The target was a DUF3194 domain-containing protein from the TACK group.

Target sequence: MTKDTFTDKLIEELCVLAEKTIRSYIFSKFSISDILYFNITVDAHLLDDGQLTFDVNVELTLHPKFSQNDVEAVINEAVEKCFKELDKRMSNVEFM

Starting minibinder sequence: SVEEVEELVELEGIPFVVTTITEIEGDGGEIHVRYILTDLLDDADEDEASLTVTVNIAYLYDADGKRYPLN

In silico complex, binder last:
């Protein structure tokens, strides 16, 4: 049985979930008034063997009172949270 | 198919232009969401008043849904 794990609908759902999770986390950590530019790119690519690559890029431009290391850590946390949410979504797909 | 939507959105009363680009095809998908503060109309005012940080992280999901890093 092919599990049809990564259908078009699921891929869309995963991309939306990833973007939403990252966005929500960032907005919970920074005041909206400190954000000048915020860009989230989520790119999912289905390979011929049924595997899915999932590439997340986050660019955040803030008021300069923040340190680069602190901001980078928050973004890394947001992305890690998004992948944990994706893992949860995957656990609801019947293939194990 | 590719869809691009641009809209003015207020977040806690602060106006942003939000651009969403969605591309979903049989071999994958991409969502790009960009928030840009509408008050960024005068670059001469604040070039040194900002900090930009970029993070890129990628993973692979196998056909069973198990995740592996793509370092």
């Amino acid at each position: 049985m092919t599990k049809d794990t990564f259908t078009d609908k699921l891929i869309e759902e995963l991309c939306v979930l990833a973007e939403k999770t990252i966005r929500s986390y960032i907005f919970s950590k920074f005041s909206i008034s400190d954000i000048l530019y915020f860009n989230i790119t989520v790119d999912a690519h289905l390979l011929d063997d049924g595997q899915l690559t999932f590439d997340v890029n986050v660019e955040l431009t803030l008021h300069p009172k923040f340190s680069q290391n602190d901001v980078e850590a928050v973004i890394n946390e947001a992305v890690e949270k998004c992948f944990k949410e994706l893992d949860k979504r995957m656990s609801n797909v019947e293939f194990m | 198919s590719v869809e691009e939507v641009e809209e003015l959105v207020e977040l806690e009363g602060i106006p942003f232009v939000v651009t969403t680009i969605t591309e979903i095809e049989g071999d994958g998908g991409e969502i790009h969401v960009r928030y840009i503060l509408t008050d960024l109309l005068d670059d001469a005012d604040e070039d040194e008043a900002s900090l930009t940080v970029t993070v890129n992280i990628a993973y692979l999901y196998d056909a069973d849904g198990k995740r592996y890093p793509l370092n």

All structures and binding effects described here came from computational prediction rather than measurement.

## Design 1: position 58

The first edit was A to N at position 58, in the binder's fourth strand, where alanine rested against target D55. In the computational screen, it was predicted to leave binding unchanged. Asparagine kept that contact without adding a hydrogen bond, so its amide apparently contributed little. The starting design remained the current lead.

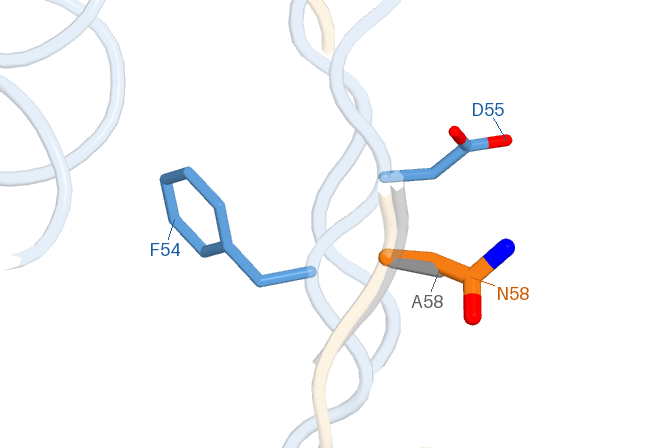
Close-up of A to N at position 58 with target F54 and D55, showing the old side chain in gray, the new one in orange and target residues in blue. Throughout, dashed lines are the polar contacts of just the one model drawn; a bond that most other predictions lack is treated as absent in the text.

## Design 2: position 35

Y to L at position 35 replaced a third-strand tyrosine that hydrogen-bonded to target R23, lay against R23 and F27, and paired with the backbone of F38. The edit made predicted binding weaker and was dropped. Leucine only touched F38, and binder I14 lost target S33. Tyrosine's broad ring and hydroxyl probably served this partly aromatic, partly charged patch in ways leucine could not.

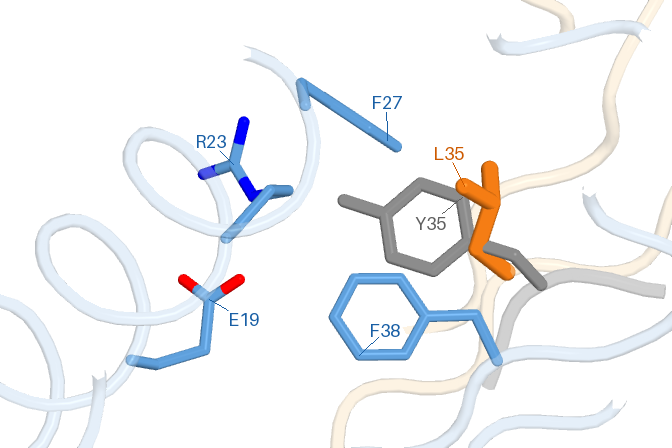
Y to L at position 35, with target E19, R23, F27 and F38.

## Design 3: position 64

D to N at position 64 removed the charge from a loop residue with no consistent target contact. According to the prediction, the binder was no better or worse at holding the target. Asparagine merely grazed target F95, probably too peripheral a contact to matter, and was not kept.

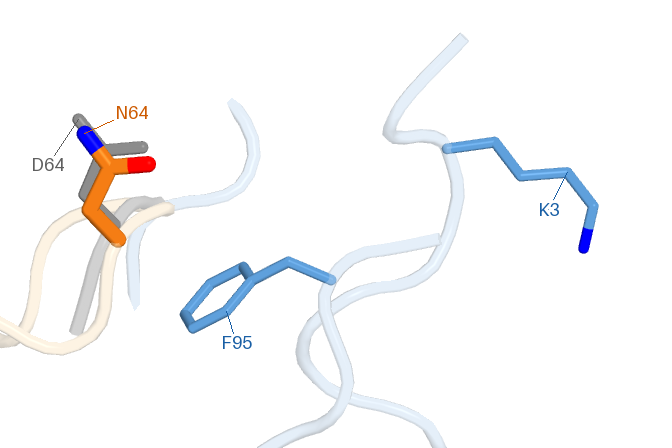
D to N at position 64, with target K3 and F95.

## Design 4: position 56

In the fourth strand, binder N56 hydrogen-bonded to target D55 and the backbone of target V56. For N to K at position 56, the predicted call was no change in binding. Lysine gave up those bonds and leaned on target N57, suggesting that they were replaceable. Asparagine stayed.

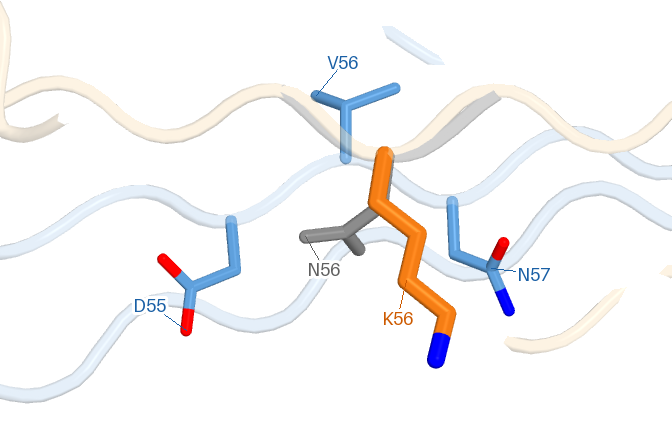
N to K at position 56, with target D55, V56 and N57.

## Design 5: position 60

L to A at position 60 shortened a fourth-strand side chain touching target Q51 and T53. One would have expected this variant to bind just as tightly as the current lead. Alanine reached only T53, but leucine may have gained little from its polar neighbors anyway. The edit was not adopted.

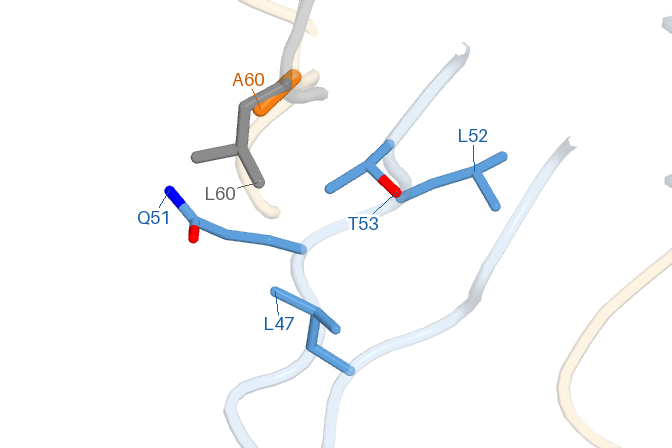
L to A at position 60, with target L47, Q51, L52 and T53.

## Design 6: position 14

I to Y at position 14 altered the second strand where it met target I32 and S33. The screen predicted weaker binding, and isoleucine stayed. Tyrosine touched the same residues, so the contacts did not explain the loss, though its bulkier ring may have fitted less comfortably.

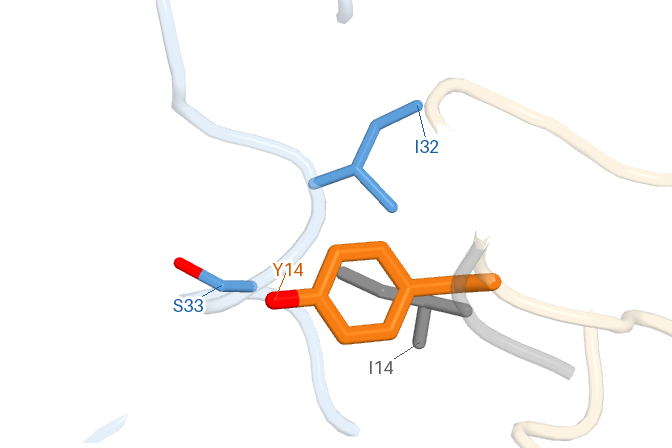
I to Y at position 14, with target I32 and S33.

## Design 7: position 40

L to F at position 40 enlarged a loop residue lying against target L36. The edit made modelled binding no different. Phenylalanine maintained the contact, suggesting that either hydrophobic side chain could serve, and the current lead stood.

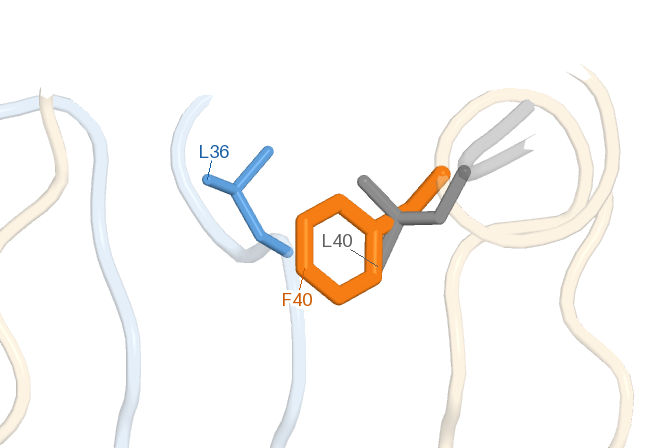
L to F at position 40, with target L36.

## Design 8: position 38

T to L at position 38 changed a third-strand residue that had no stable contact with the target. According to the prediction, it made the binder better at holding the target, and this design became the current lead.

Leucine made no stable contact either. Binder I31 gained target E19, but that had also happened in designs 1 and 4 without benefit, and binder N56 lost its hydrogen bond to target D55. The contacts left the gain unexplained, although an effect on the binder's own fold was possible.

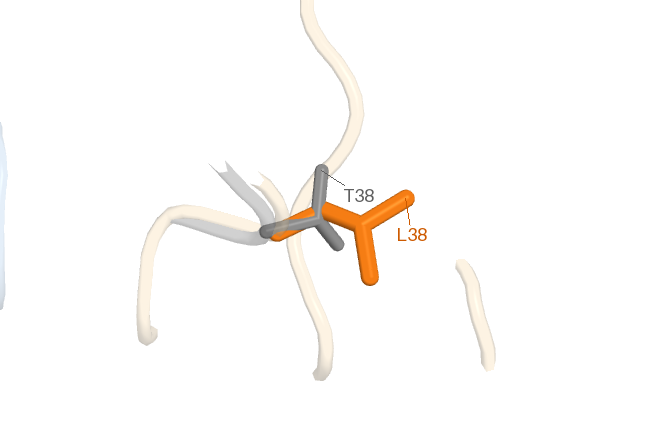
T to L at position 38, with no target residue close enough to draw.

## Design 9: position 12

E to D at position 12 shortened an acidic loop residue beside target I32. The predicted call was no effect on binding. Aspartate still reached I32, so the extra length seemed unnecessary, and the edit was not carried forward.

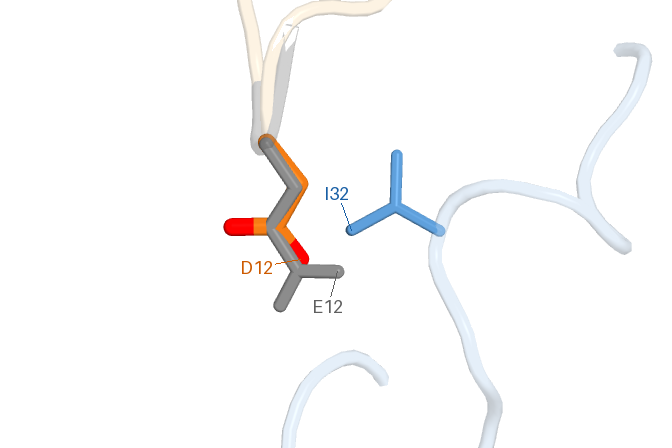
E to D at position 12, with target I32.

## Design 10: position 30

E to Q at position 30 neutralized a third-strand glutamate that touched target T41 and sat against the like-charged D43. The variant was expected to bind about as tightly as the current lead. Glutamine touched only D43. Either the repulsion had been mild or losing T41 offset the relief. Glutamate stayed.

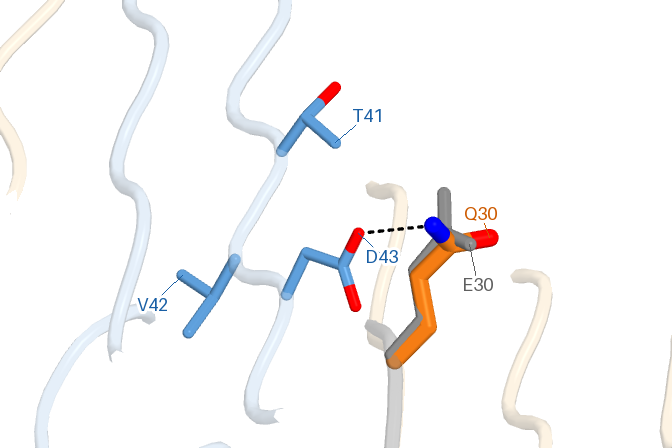
E to Q at position 30, with target T41, V42 and D43.

## Design 11: position 51

L to R at position 51 replaced a fourth-strand leucine that paired with the backbone of target L62 and touched F66, S67 and Q68. In the screen, binding was predicted to stay the same. Arginine hydrogen-bonded to the L62 backbone and met P64, while its own backbone bonded to Q68. Elsewhere, binder Y61 gained hydrogen bonds but lost target F6. Gains and losses perhaps balanced, and leucine was retained.

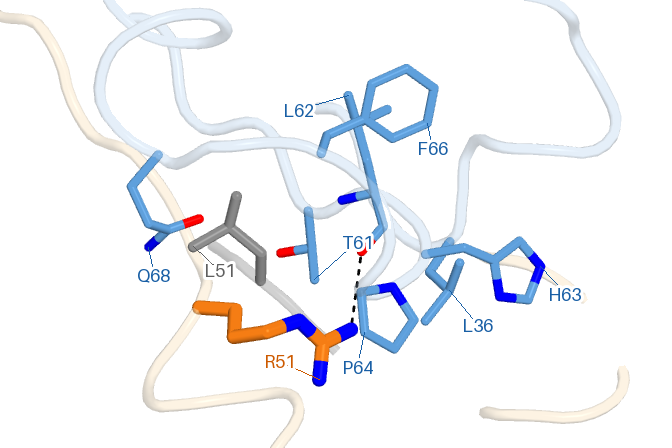
L to R at position 51, with target L36, T61, L62, H63, P64, F66 and Q68.

## Design 12: position 64

D to E at position 64 lengthened a loop aspartate that, in the current lead, just brushed target E94. This made predicted binding no different, and the edit was set aside. Glutamate found no lasting partner. As in design 3, the position seemed to lie outside the working interface.

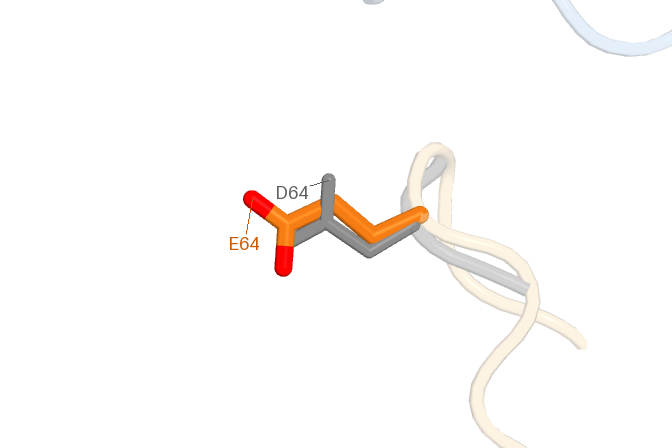
D to E at position 64, with no target residue close enough to draw.

## Design 13: position 34

R to E at position 34 reversed the charge of a third-strand residue resting on target Y37. The prediction had the binder holding the target better, making this the current lead. Glutamate stayed against Y37 and added a hydrogen bond to it. A carboxylate is a good acceptor for a tyrosine hydroxyl, which plausibly accounted for the gain.

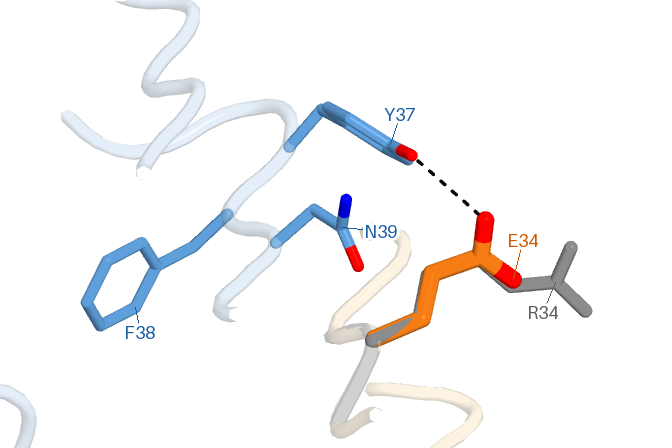
R to E at position 34, with target Y37, F38 and N39.

## Design 14: position 39

D to N at position 39 neutralized a third-strand aspartate with no persistent target contact. The predicted call was enhanced binding, and this design became the current lead.

Asparagine hydrogen-bonded to the backbone of target I35, and both touched L36 and paired with its backbone. Unlike a charged aspartate, its amide could donate a hydrogen bond to a backbone carbonyl. The strand also slid along the target, with binder G29 now pairing with L46, E30 meeting H45 and I31 reaching I11, while binder I14, F16 and I24 lost contacts. The benefit may have come from this whole realignment.

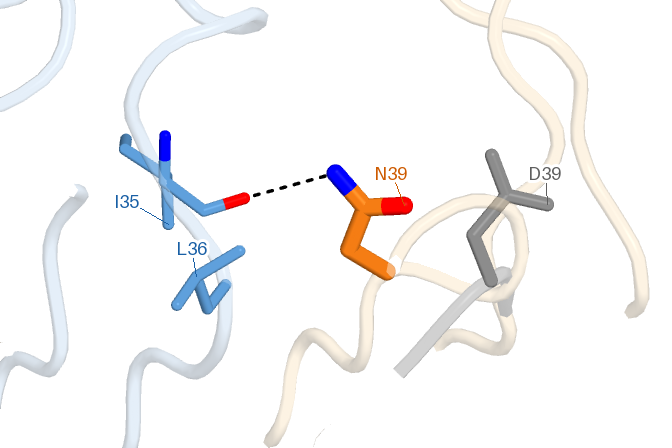
D to N at position 39, with the old binder laid onto the new pose and target I35 and L36 drawn.

## Design 15: position 31

I to V at position 31 trimmed a third-strand residue that touched target I11, E12 and C15 and paired with the backbone of A44. One would have expected binding just as tight as the current lead's. Valine, also branched and well suited to strands, preserved all these contacts, which probably explained the tie. Isoleucine stayed.

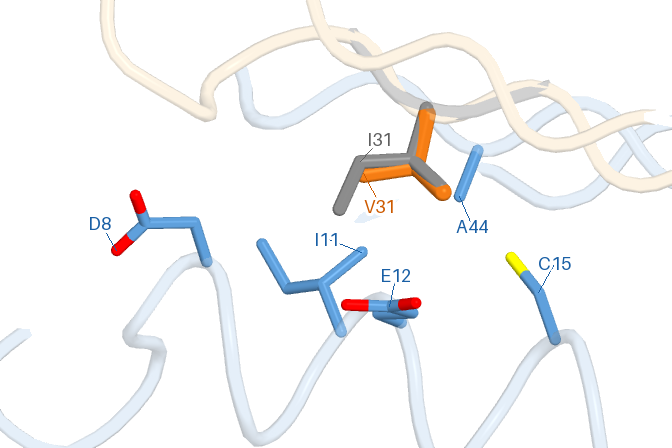
I to V at position 31, with target D8, I11, E12, C15 and A44.

## Design 16: position 50

S to A at position 50 removed the hydroxyl from a loop residue skimming target L36, T61, L62 and P64. The screen predicted unchanged binding. Alanine skimmed the same residues, so the hydroxyl appeared dispensable, and the current lead stood.

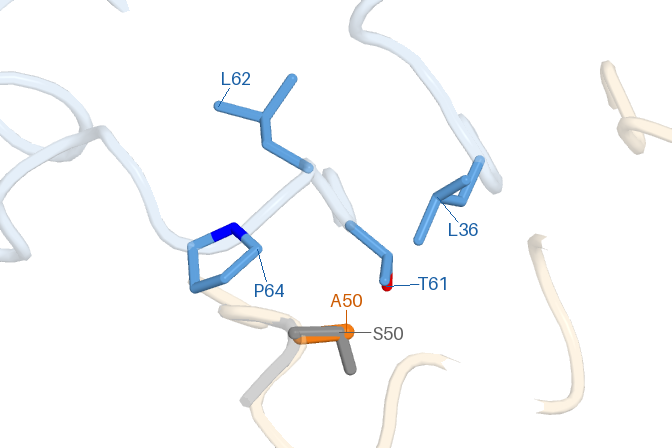
S to A at position 50, with target L36, T61, L62 and P64.

## Design 17: position 42

D to Y at position 42 put an aromatic ring in place of a loop aspartate touching target L36. The edit made predicted binding far weaker and was discarded. The complex could not be modelled reliably, so any explanation was tentative: the ring may have crowded the interface, or the loop may have needed aspartate to hold its shape.

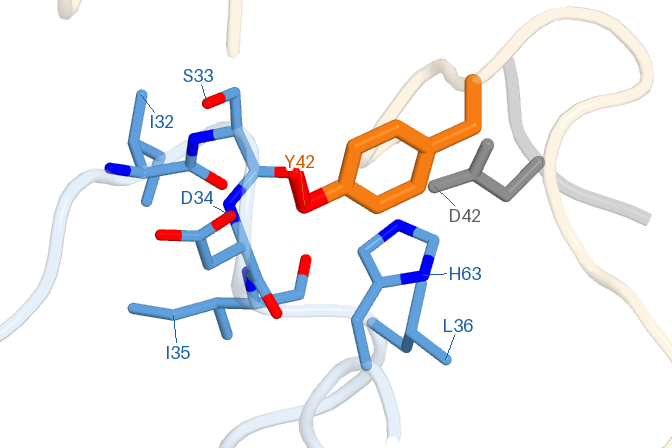
D to Y at position 42, with target I32, S33, D34, I35, L36 and H63.

## Design 18: position 29

G to H at position 29 added a side chain to the third-strand glycine paired with the backbone of target L46. According to the prediction, the binder became worse at holding the target, so glycine stayed. Histidine touched target D8 and I11 and paired with A44, as the glycine had originally. Binder E30 lost target H45, and I31 lost I11 and E12. The added bulk probably pushed the strand back toward its earlier alignment.

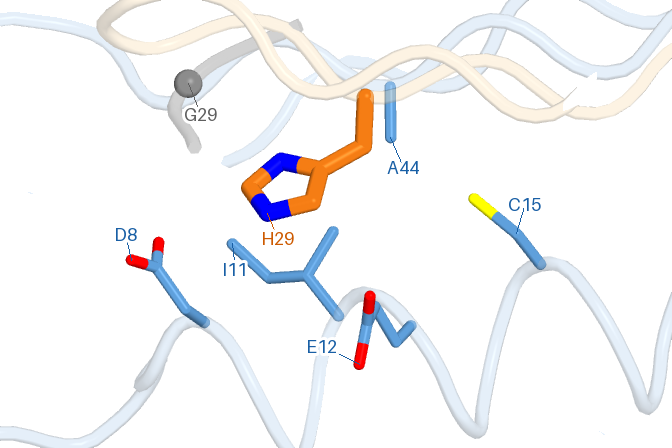
G to H at position 29, with the old binder laid onto the new pose and target D8, I11, E12, C15 and A44 drawn.

## Design 19: position 49

A to D at position 49 charged a loop residue lying against target P64. The predicted call was no change in binding. Aspartate only grazed the proline, suggesting that this contact mattered little, and the edit was not kept.

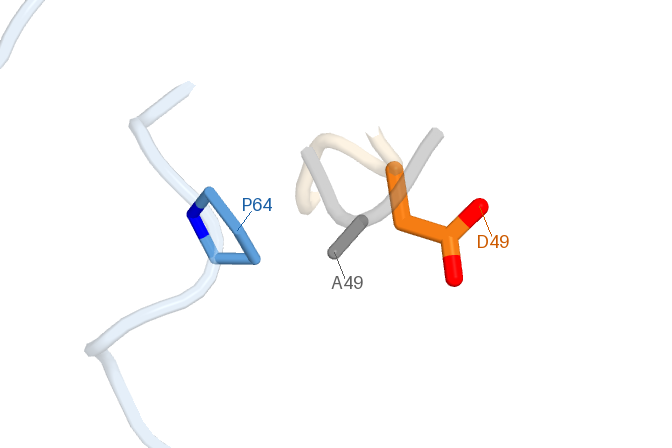
A to D at position 49, with target P64.

## What the predictions favored

The best design was design 14, combining T to L at position 38, R to E at position 34 and D to N at position 39. It was predicted to bind far better than the starting design, with a confidently modelled interface.

Final sequence: SVEEVEELVELEGIPFVVTTITEIEGDGGEIHVEYILLNLLDDADEDEASLTVTVNIAYLYDADGKRYPLN

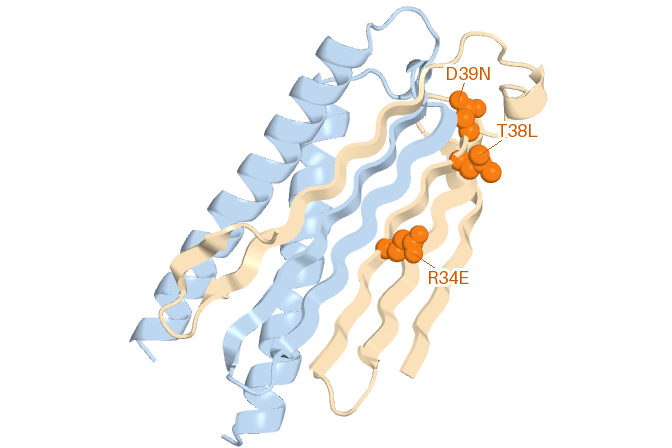
The whole final complex, with the target in pale blue, the binder in pale orange and side chains differing from the start as orange spheres.

The predictions favored a binder that paired backbones with both edges of the target's sheet. The third strand ran along target L36 to L46, with glycine at binder position 29, branched hydrophobic residues at 31 and 33, and tyrosine at 35, which ended up against target E19, R23 and I40. Glutamate was preferred at 34, where it finally hydrogen-bonded to target N39, as were leucine at 38 and a hydrogen-bond-donating amide at 39.

The fourth strand followed target L52 to L62. Binder V53, V55, I57, Y59 and Y61 laid hydrophobic side chains against the target's helix, including I75, V79 and F83, while binder R67 formed a salt bridge with target D87. These residues were never edited, so their importance rested on modelled contacts alone.

The predictions argued against bulky rings at binder positions 14, 29 and especially 42, and against trading the tyrosine at 35 for leucine.